Engineer: This site mixes exposed charges with nonpolar patches on a mostly helical surface, so a binder has to displace water without stranding polar groups. The target is a Clp R domain-containing protein from Nocardia uniformis: MTTVPPAANDATSEPRRDVCSPELLRLLDDALAVADSGGAEQVGIEHIVLAMLLHTRNIPIPALLDIGLDPTIAFARLAEFARREMETRCLTT

The starting antibody Fv is: VH: EVQLVESGGGLVQPGGSLRLSCAASGFTLSKYYMSWVRQAPGKGLEWVANIYRYFSFKYYLDSLKGRFTISRDNAKNSLYLQMNSLRAEDTAVYYCARDPPLLFDEDNPWGQGTLVTVSS VL: DIQMTQSPSSLSASVGDRVTITCRASQGYNTNFAWYQQKPGKAPKLLLYATSIRQSGVPSRFSGSGSGTDFTLTISSLQPEDFATYYCQQTDYESETFGQGTKVEIK

Predicted structure:
């Protein structure tokens, strides 16, 4: 039996609101969007990391800055890497 | 061609209701984070509401909660804004728009806007 | 809701000038800022997203930067077609507020 991915807004595939914070729900929705937009076949940790860097309000930003990790710089670097990976896939496929 | 077309604006009395529609073409609306944005005559942009792309969560400008409802009909590829208990300060052009892209989204379509006038 | 305070409210400049517009968020540390251009009678046009990424077709004279609560749009050499009103937008999980706008006028 061939499987078809569920529709993007199928309610039966949604995370539970009673156990997930609104911040996590947005993060998961953004990670799915990043993966889909980049042509990934699966959502991976790299998509979660990119999504986290888009929404830094609930991350311990002072602690990250203390160790020299600026989320704005990190996002720019990871986004550039992701664009180069997408361009490479287009050239080789 | 990627396009958004709003409709349903008009003149309404205070306390009245109005339902705005936004028809999307050239893309699947439910794959994108969508917003309603309004602009009162001679004023700046004001975000009204959004709806998530993969989940059906919705958020509103605090002052509009309880009066306005965003919704989506995937079969019709359309976005809606139900506006109740309308007030004079709700007079504006209402735009339907895709949110700014994250990383790989290329387009940011906006509709032409539909005017809502709330007047006695 | 996050308040976005845009500065200045208006400015006058000549073709070729360097123009700087700032936005300050009332709270939070957010890397997902957008900048729009709007001309009278038209819908806004996205210039920049994710603080510094130019939308396709936007000239390289437009650049964005920022961190913390302070964000900047720079036009390195103003052109005649750049006279317009500019808006910043914060996007977050619960709200996507705009600044009040900056009108750029010809001197």
């Amino acid at each position: 039996m061939t499987t078809v991915p569920p529709a993007a807004n199928d309610a039966t595939s949604e995370p539970r609101r009673d156990v997930c914070s609104p911040e996590l729900l947005r993060l998961l929705d953004d990670a799915l969007a990043v993966a889909d937009s980049g042509g990934a076949e699966q959502v991976g940790i790299e998509h979660i990391v990119l999504a986290m860097l888009l929404h830094t309000r609930n991350i311990p930003i002072p602690a990250l800055l203390d160790i020299g990790l600026d989320p704005t710089i990190a996002f720019a670097r990871l986004a550039e890497f992701a664009r180069r990976e997408m361009e490479t896939r287009c050239l080789t496929t | 061609e990627v396009q958004l077309v709003e409709s349903g604006g008009g003149l309404v009395q205070p306390g009245g209701s109005l339902r705005l529609s936004c028809a999307a073409s050239g893309f699947t609306l439910s794959k994108y984070y969508m917003s309603w944005v309004r602009q009162a005559p001679g004023k700046g942009l004001e975000w009204v509401a959004n709806i998530y792309r993969y989940f059906s969560f919705k958020y509103y400008l605090d002052s509009l909660k309880g009066r306005f409802t965003i919704s989506r009909d995937n079969a019709k590829n359309s976005l809606y804004l139900q506006m109740n208990s309308l007030r004079a300060e709700d007079t504006a052009v209402y735009y339907c728009a895709r949110d700014p892209p994250l990383l790989f989204d290329e387009d940011n379509p906006w509709g032409q806007g539909t005017l809502v006038t709330v007047s006695s | 809701d996050i308040q976005m305070t845009q500065s200045p409210s208006s400015l006058s400049a000549s073709v070729g000038d360097r123009v700087t517009i700032t936005c300050r968020a009332s709270q939070g540390y957010n890397t997902n800022f957008a900048w729009y251009q709007q001309k009278p009678g038209k819908a806004p046009k996205l210039l920049l997203y994710a603080t510094s990424i130019r939308q396709s077709g936007v000239p390289s004279r437009f650049s964005g930067s920022g961190s913390g609560t302070d964000f900047t749009l720079t036009i390195s050499s103003l052109q005649p077609e750049d006279f317009a009103t500019y808006y910043c937008q914060q996007t977050d999980y619960e709200s996507e507020t705009f600044g009040q706008g900056t009108k750029v006028e010809i001197k």

Analyst: Every structure and binding outcome here is computed, and none is measured. H: and L: mark the binder's heavy and light chains, and target residues have no prefix. Numbering is sequential along each chain.

Engineer: Is the effect of H:F57I with H:F104Y on affinity positive, negative, or null?

Analyst: Positive, as predicted, and this design becomes the parent for further changes. H:Tyr104 keeps the phenylalanine's packing against Ser37, Gly38, Ala82, Arg83 and Met86 but leaves Val34. H:Ile57 keeps Leu25 and loses Arg17. Elsewhere, salt bridges form from H:Arg53 to Asp36 and from H:Asp105 to Arg83. Neither change can take the credit alone.

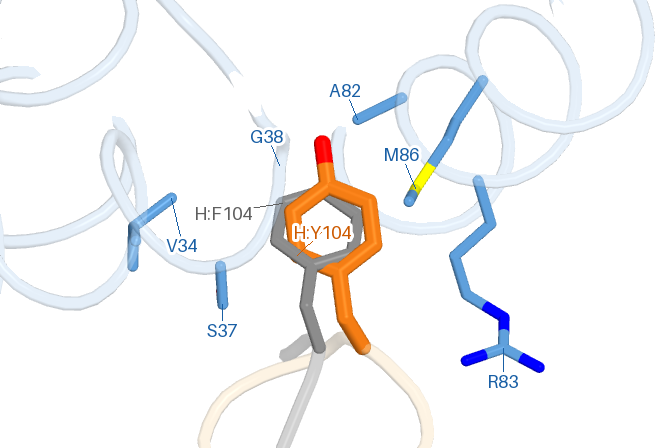
H:F104Y, old side chain gray and new orange, with target Val34, Ser37, Arg83 and Met86 in blue. Here and below, any dashes link polar atoms that lie close in one sampled model; a bond that most other predictions lack is treated as absent in the text.

Engineer: Is L:T31I with L:A50P predicted to strengthen or weaken binding?

Analyst: Predicted to weaken it, so the parent stays. L:Ile31 loses the threonine's faint contact with Thr72, while L:Pro50 rests against His55 instead of grazing Phe75. The binder also shifts on the target, so the cost may extend beyond either side chain.

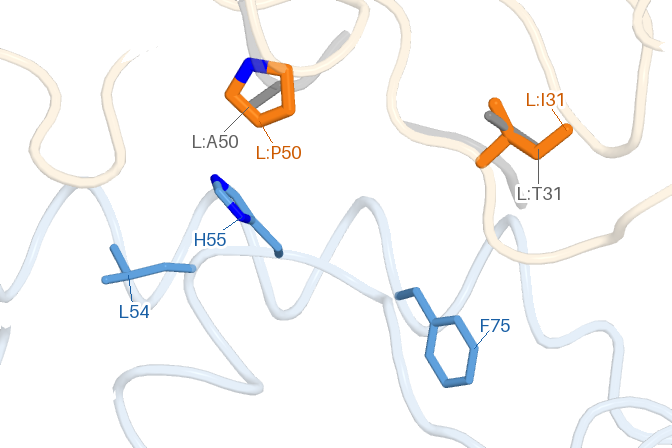
L:T31I and L:A50P with target Leu54, His55 and Phe75.

Engineer: Will L:Y93S let the binder engage the target more strongly?

Analyst: No, about as strongly in the model, and it is not kept. Serine loses the ring's contact with Arg57 but retains the backbone hydrogen bond to Arg26, suggesting that the ring adds little.

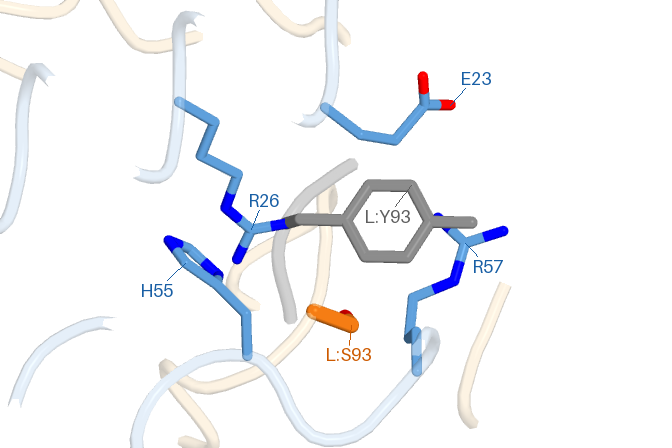
L:Y93S with target Glu23, Arg26 and Arg57.

Engineer: What effect does H:Y52P have on affinity?

Analyst: A positive predicted effect, making this the new parent. The tyrosine hydrogen-bonds to Arg26 and lies against it and Asp29, whereas proline only brushes Asp29. However, H:Tyr33 trades contacts at Asp29 and Asp30 for packing and hydrogen bonds with Arg26. Proline may make room for that neighbour or stiffen the loop in a useful shape.

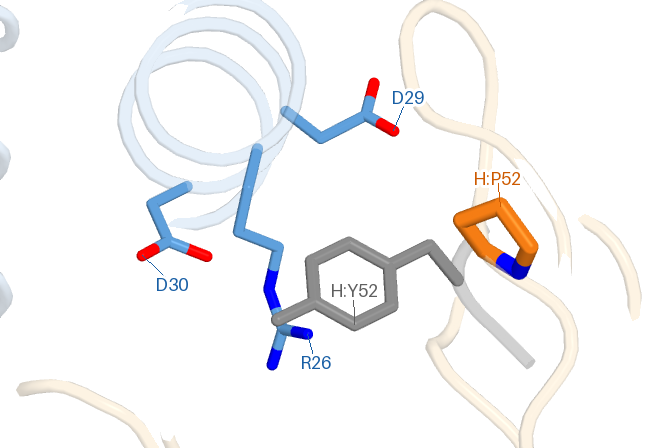
H:Y52P with target Arg26, Asp29 and Asp30.

Engineer: Is H:L103N expected to strengthen or weaken binding?

Analyst: Expected to weaken it greatly, so it is dropped. H:Leu103 sits against Phe75, Ala79 and Arg83. With asparagine the binder cannot be placed reliably, leaving no new contacts to interpret. A polar amide is plausibly costly to bury in such nonpolar surroundings.

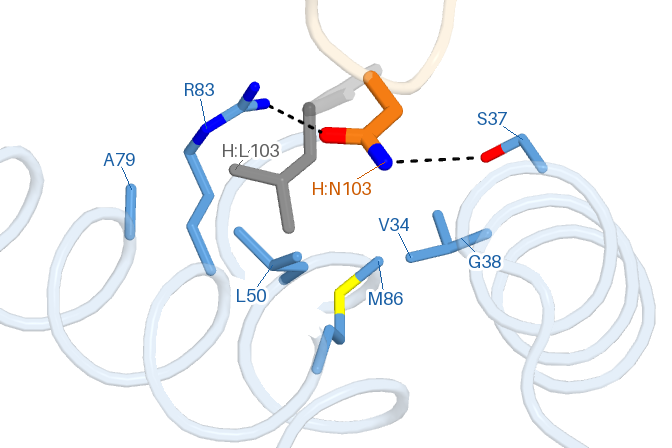
H:L103N with target Val34, Leu50, Ala79 and Arg83.

Engineer: Will H:Y54H make the binder hold more tightly?

Analyst: No, predicted binding is similar, and the parent stands. Both residues hydrogen-bond to Asp29 through their backbone, which needs no particular ring.

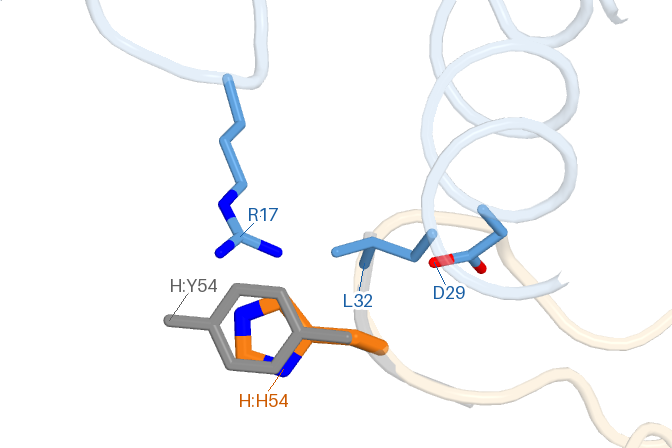
H:Y54H with target Arg17, Asp29 and Leu32.

Engineer: Is the effect of L:Y29Q positive, negative, or null?

Analyst: Null for computed affinity, so tyrosine stays. Glutamine keeps Thr56 and Ile61 but loses Leu65, Asp70 and Pro71, and light-chain salt bridges to Arg26 and Arg57 disappear. New hydrogen bonds between the backbones, at Thr56 and Leu54, may compensate.

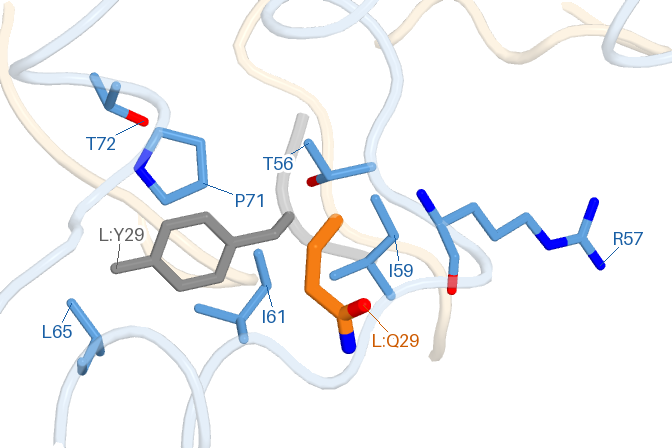
L:Y29Q with target Thr56, Ile61, Leu65 and Pro71.

Engineer: Is H:L102Q predicted to strengthen or weaken binding?

Analyst: Predicted to weaken it, and it is set aside. Leucine covers Asp30, Val34 and Leu54. Glutamine keeps Leu54 and hydrogen-bonds to Asp30, but leaves Val34. The new bond probably fails to repay the lost nonpolar packing and the cost of stripping water from an amide.

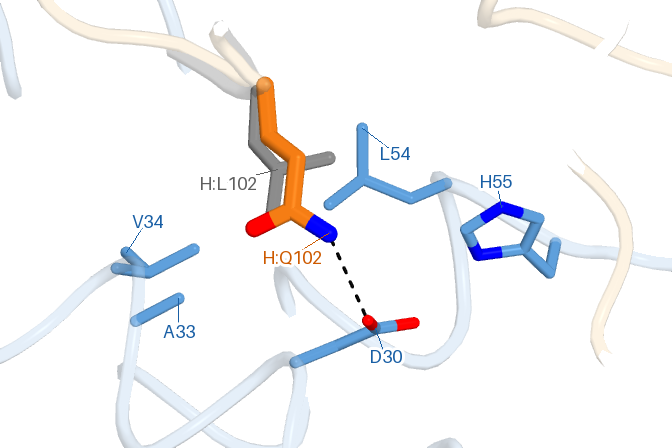
H:L102Q with target Asp30, Val34 and Leu54.

Engineer: Will H:L103V let the binder engage more strongly?

Analyst: Yes, more strongly by prediction, and this becomes the parent. Valine retains Phe75, Ala79 and the backbone hydrogen bond to Arg83, while exchanging packing on Arg83 for Val34 and Leu50. The shorter, beta-branched side chain seems to fit this hydrophobic patch more snugly.

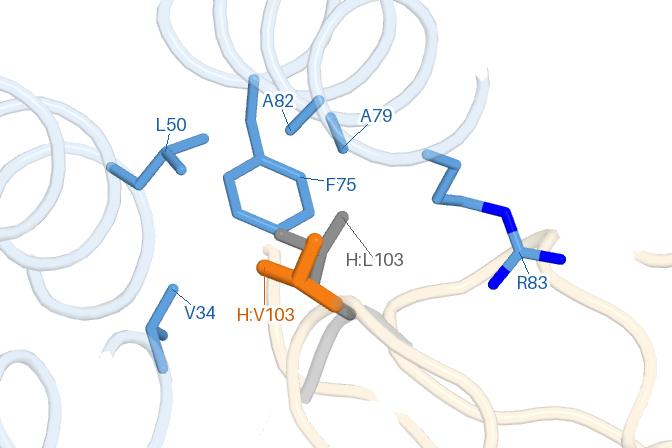
H:L103V with target Val34, Leu50, Phe75 and Ala79.

Engineer: How does L:I53E affect affinity?

Analyst: The modelled effect is null, so isoleucine remains. Where isoleucine just grazes Arg83, glutamate forms a salt bridge. But it also approaches the like-charged Glu80, and Arg83 loses its bonds to H:Asp105 and L:Tyr49. The arginine appears merely to swap partners.

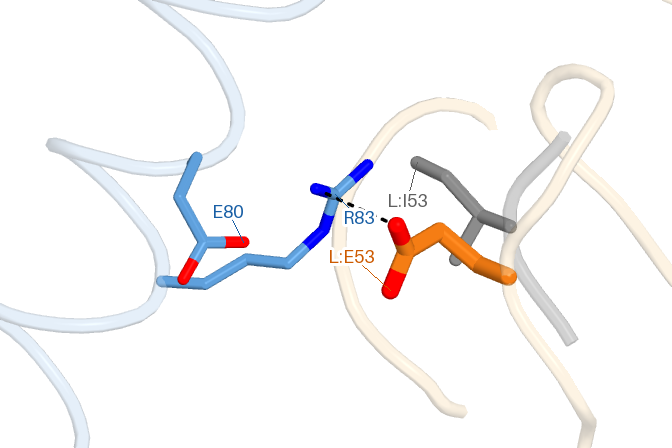
L:I53E with target Glu80 and Arg83.

Engineer: Should H:R53I with H:Y104S strengthen or weaken binding?

Analyst: The prediction is much weaker binding, and neither is kept. H:Ile53 contacts Asp29 and Ala33 but cannot replace the salt bridge to Asp36. H:Ser104 hydrogen-bonds to Ser37 but gives up the ring's broad packing, and Arg83 loses its bonds to H:Val103 and H:Asp105. Removing the ring is a plausible cause, though the changes are not separated.

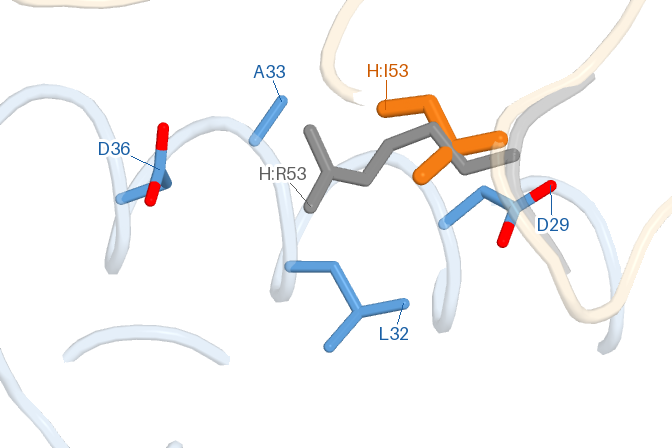
H:R53I with target Asp29, Leu32, Ala33 and Asp36.

Engineer: Will H:Y33F give stronger engagement?

Analyst: No, it is predicted to be about as strong, so the parent stays. Phenylalanine preserves packing against Arg26 and Asp29 without the hydrogen bonds to Arg26 and Asp30. Those may be worth little more than the bonds the same groups make with water.

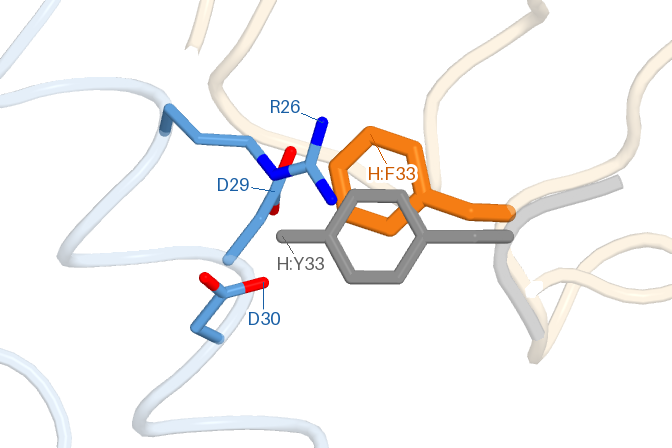
H:Y33F with target Arg26, Asp29 and Asp30.

Engineer: On the current parent, is the effect of L:Y93S positive, negative, or null?

Analyst: Null again in the predictions, and it is not adopted. Serine keeps the tyrosine's contacts with Pro22 and Glu23 but loses Arg26 and Arg57. The salt bridge from L:Glu94 to Arg57 also goes, perhaps offset by L:Thr31 gaining contact with Leu54.

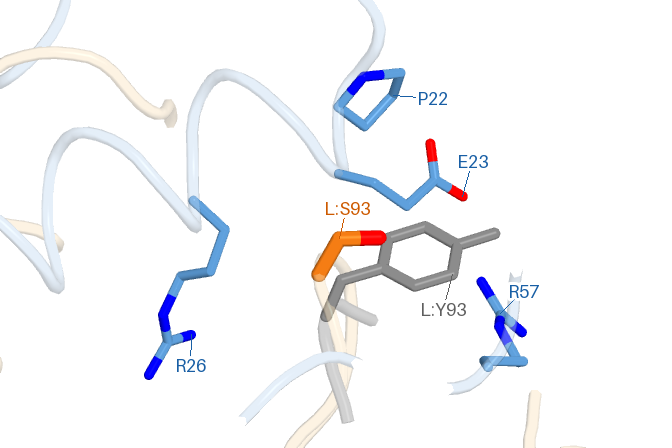
L:Y93S with target Pro22, Glu23, Arg26 and Arg57.

Engineer: Is H:D105E with L:I53D predicted to strengthen or weaken binding?

Analyst: Predicted to weaken it sharply, so both are discarded. The salt bridge from H:Asp105 to Arg83 vanishes, as does the isoleucine's light touch there, and neither new acid finds a lasting partner. The binder moves, and H:Leu102 and H:Val103 both leave Val34. That disturbed packing may explain the size of the loss, but either change could be responsible.

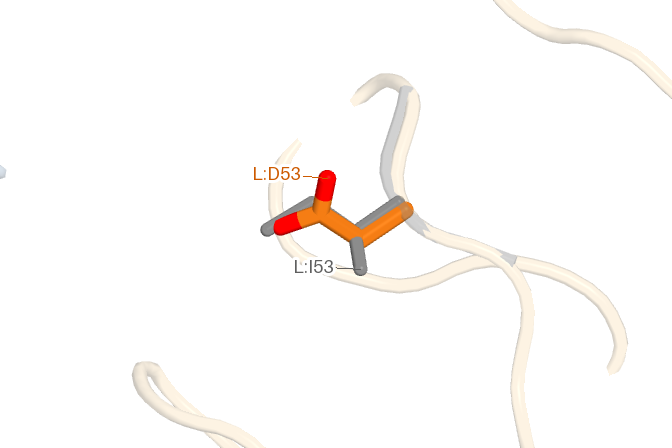
L:I53D, with the old binder overlaid on the new pose and no target residue near enough to draw.

Engineer: Will H:Y54H with H:K58T let the binder engage more strongly?

Analyst: No, modelled binding is about the same, and the parent holds. Histidine trades the tyrosine's contacts with Ser13, Pro15 and Arg17 for Glu14, keeping the backbone bond to Asp29. Neither H:Lys58 nor H:Thr58 makes sustained contact with the target.

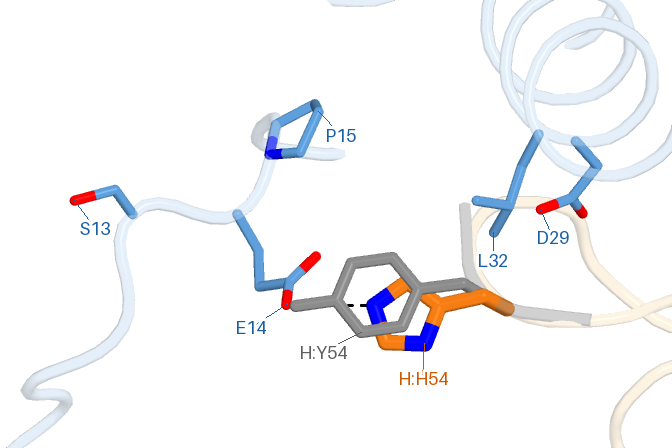
H:Y54H with target Ser13, Glu14, Pro15 and Asp29.

Engineer: What is the effect of H:L102V on affinity?

Analyst: Null by prediction, so leucine stays. Valine keeps Asp30 and Val34 but loses Leu54, and the salt bridge from H:Arg53 to Asp36 also goes. Compared with glutamine, this suggests that staying nonpolar and covering Val34 matters more than reaching Leu54.

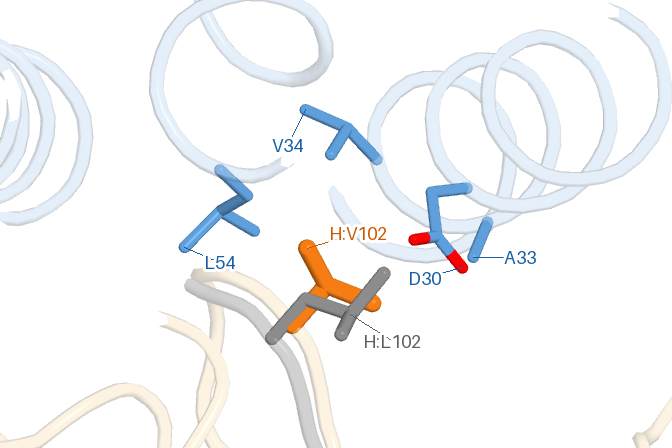
H:L102V with target Asp30, Val34 and Leu54.

Engineer: Which design is best overall?

Analyst: The one carrying H:Y52P, H:F57I, H:L103V and H:F104Y: VH: EVQLVESGGGLVQPGGSLRLSCAASGFTLSKYYMSWVRQAPGKGLEWVANIPRYFSIKYYLDSLKGRFTISRDNAKNSLYLQMNSLRAEDTAVYYCARDPPLVYDEDNPWGQGTLVTVSS VL: DIQMTQSPSSLSASVGDRVTITCRASQGYNTNFAWYQQKPGKAPKLLLYATSIRQSGVPSRFSGSGSGTDFTLTISSLQPEDFATYYCQQTDYESETFGQGTKVEIK

It is predicted to bind far better than the start, with moderate confidence in the modelled interface.

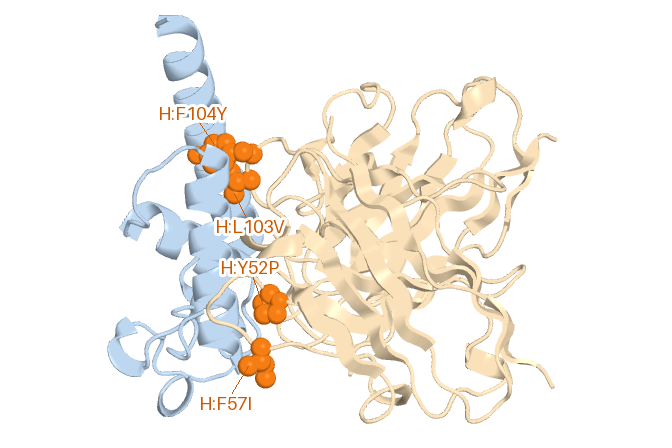
The whole final complex, target pale blue and binder pale orange, with side chains that differ from the start as orange spheres.

Engineer: What does this target want from a binder?

Analyst: The predictions favor nonpolar packing from the third heavy-chain binding loop. That means leucine or valine at H:102 over Val34, and valine at H:103 among Val34, Leu50, Phe75 and Ala79. They also support an aromatic ring at H:104 reaching Ala82 and Met86, and aspartate at H:105 paired with Arg83, although that evidence comes from combined changes.

In the second heavy-chain loop, they favor proline at H:52, with H:Tyr54, H:Phe55 and H:Ser56 offering backbone hydrogen bonds to Asp29. Either tyrosine or phenylalanine serves at H:33 against Arg26. The light chain supplies acidic partners for Arg26 and Arg57, and tolerates smaller polar residues at L:29 and L:93.

They disfavor amides at H:102 and H:103, removing H:Arg53 and H:Tyr104 together, and the pairs that shift the binder: L:T31I with L:A50P, and H:D105E with L:I53D. An added hydrogen bond or salt bridge brings no predicted gain here when it costs nonpolar packing or displaces an existing partner.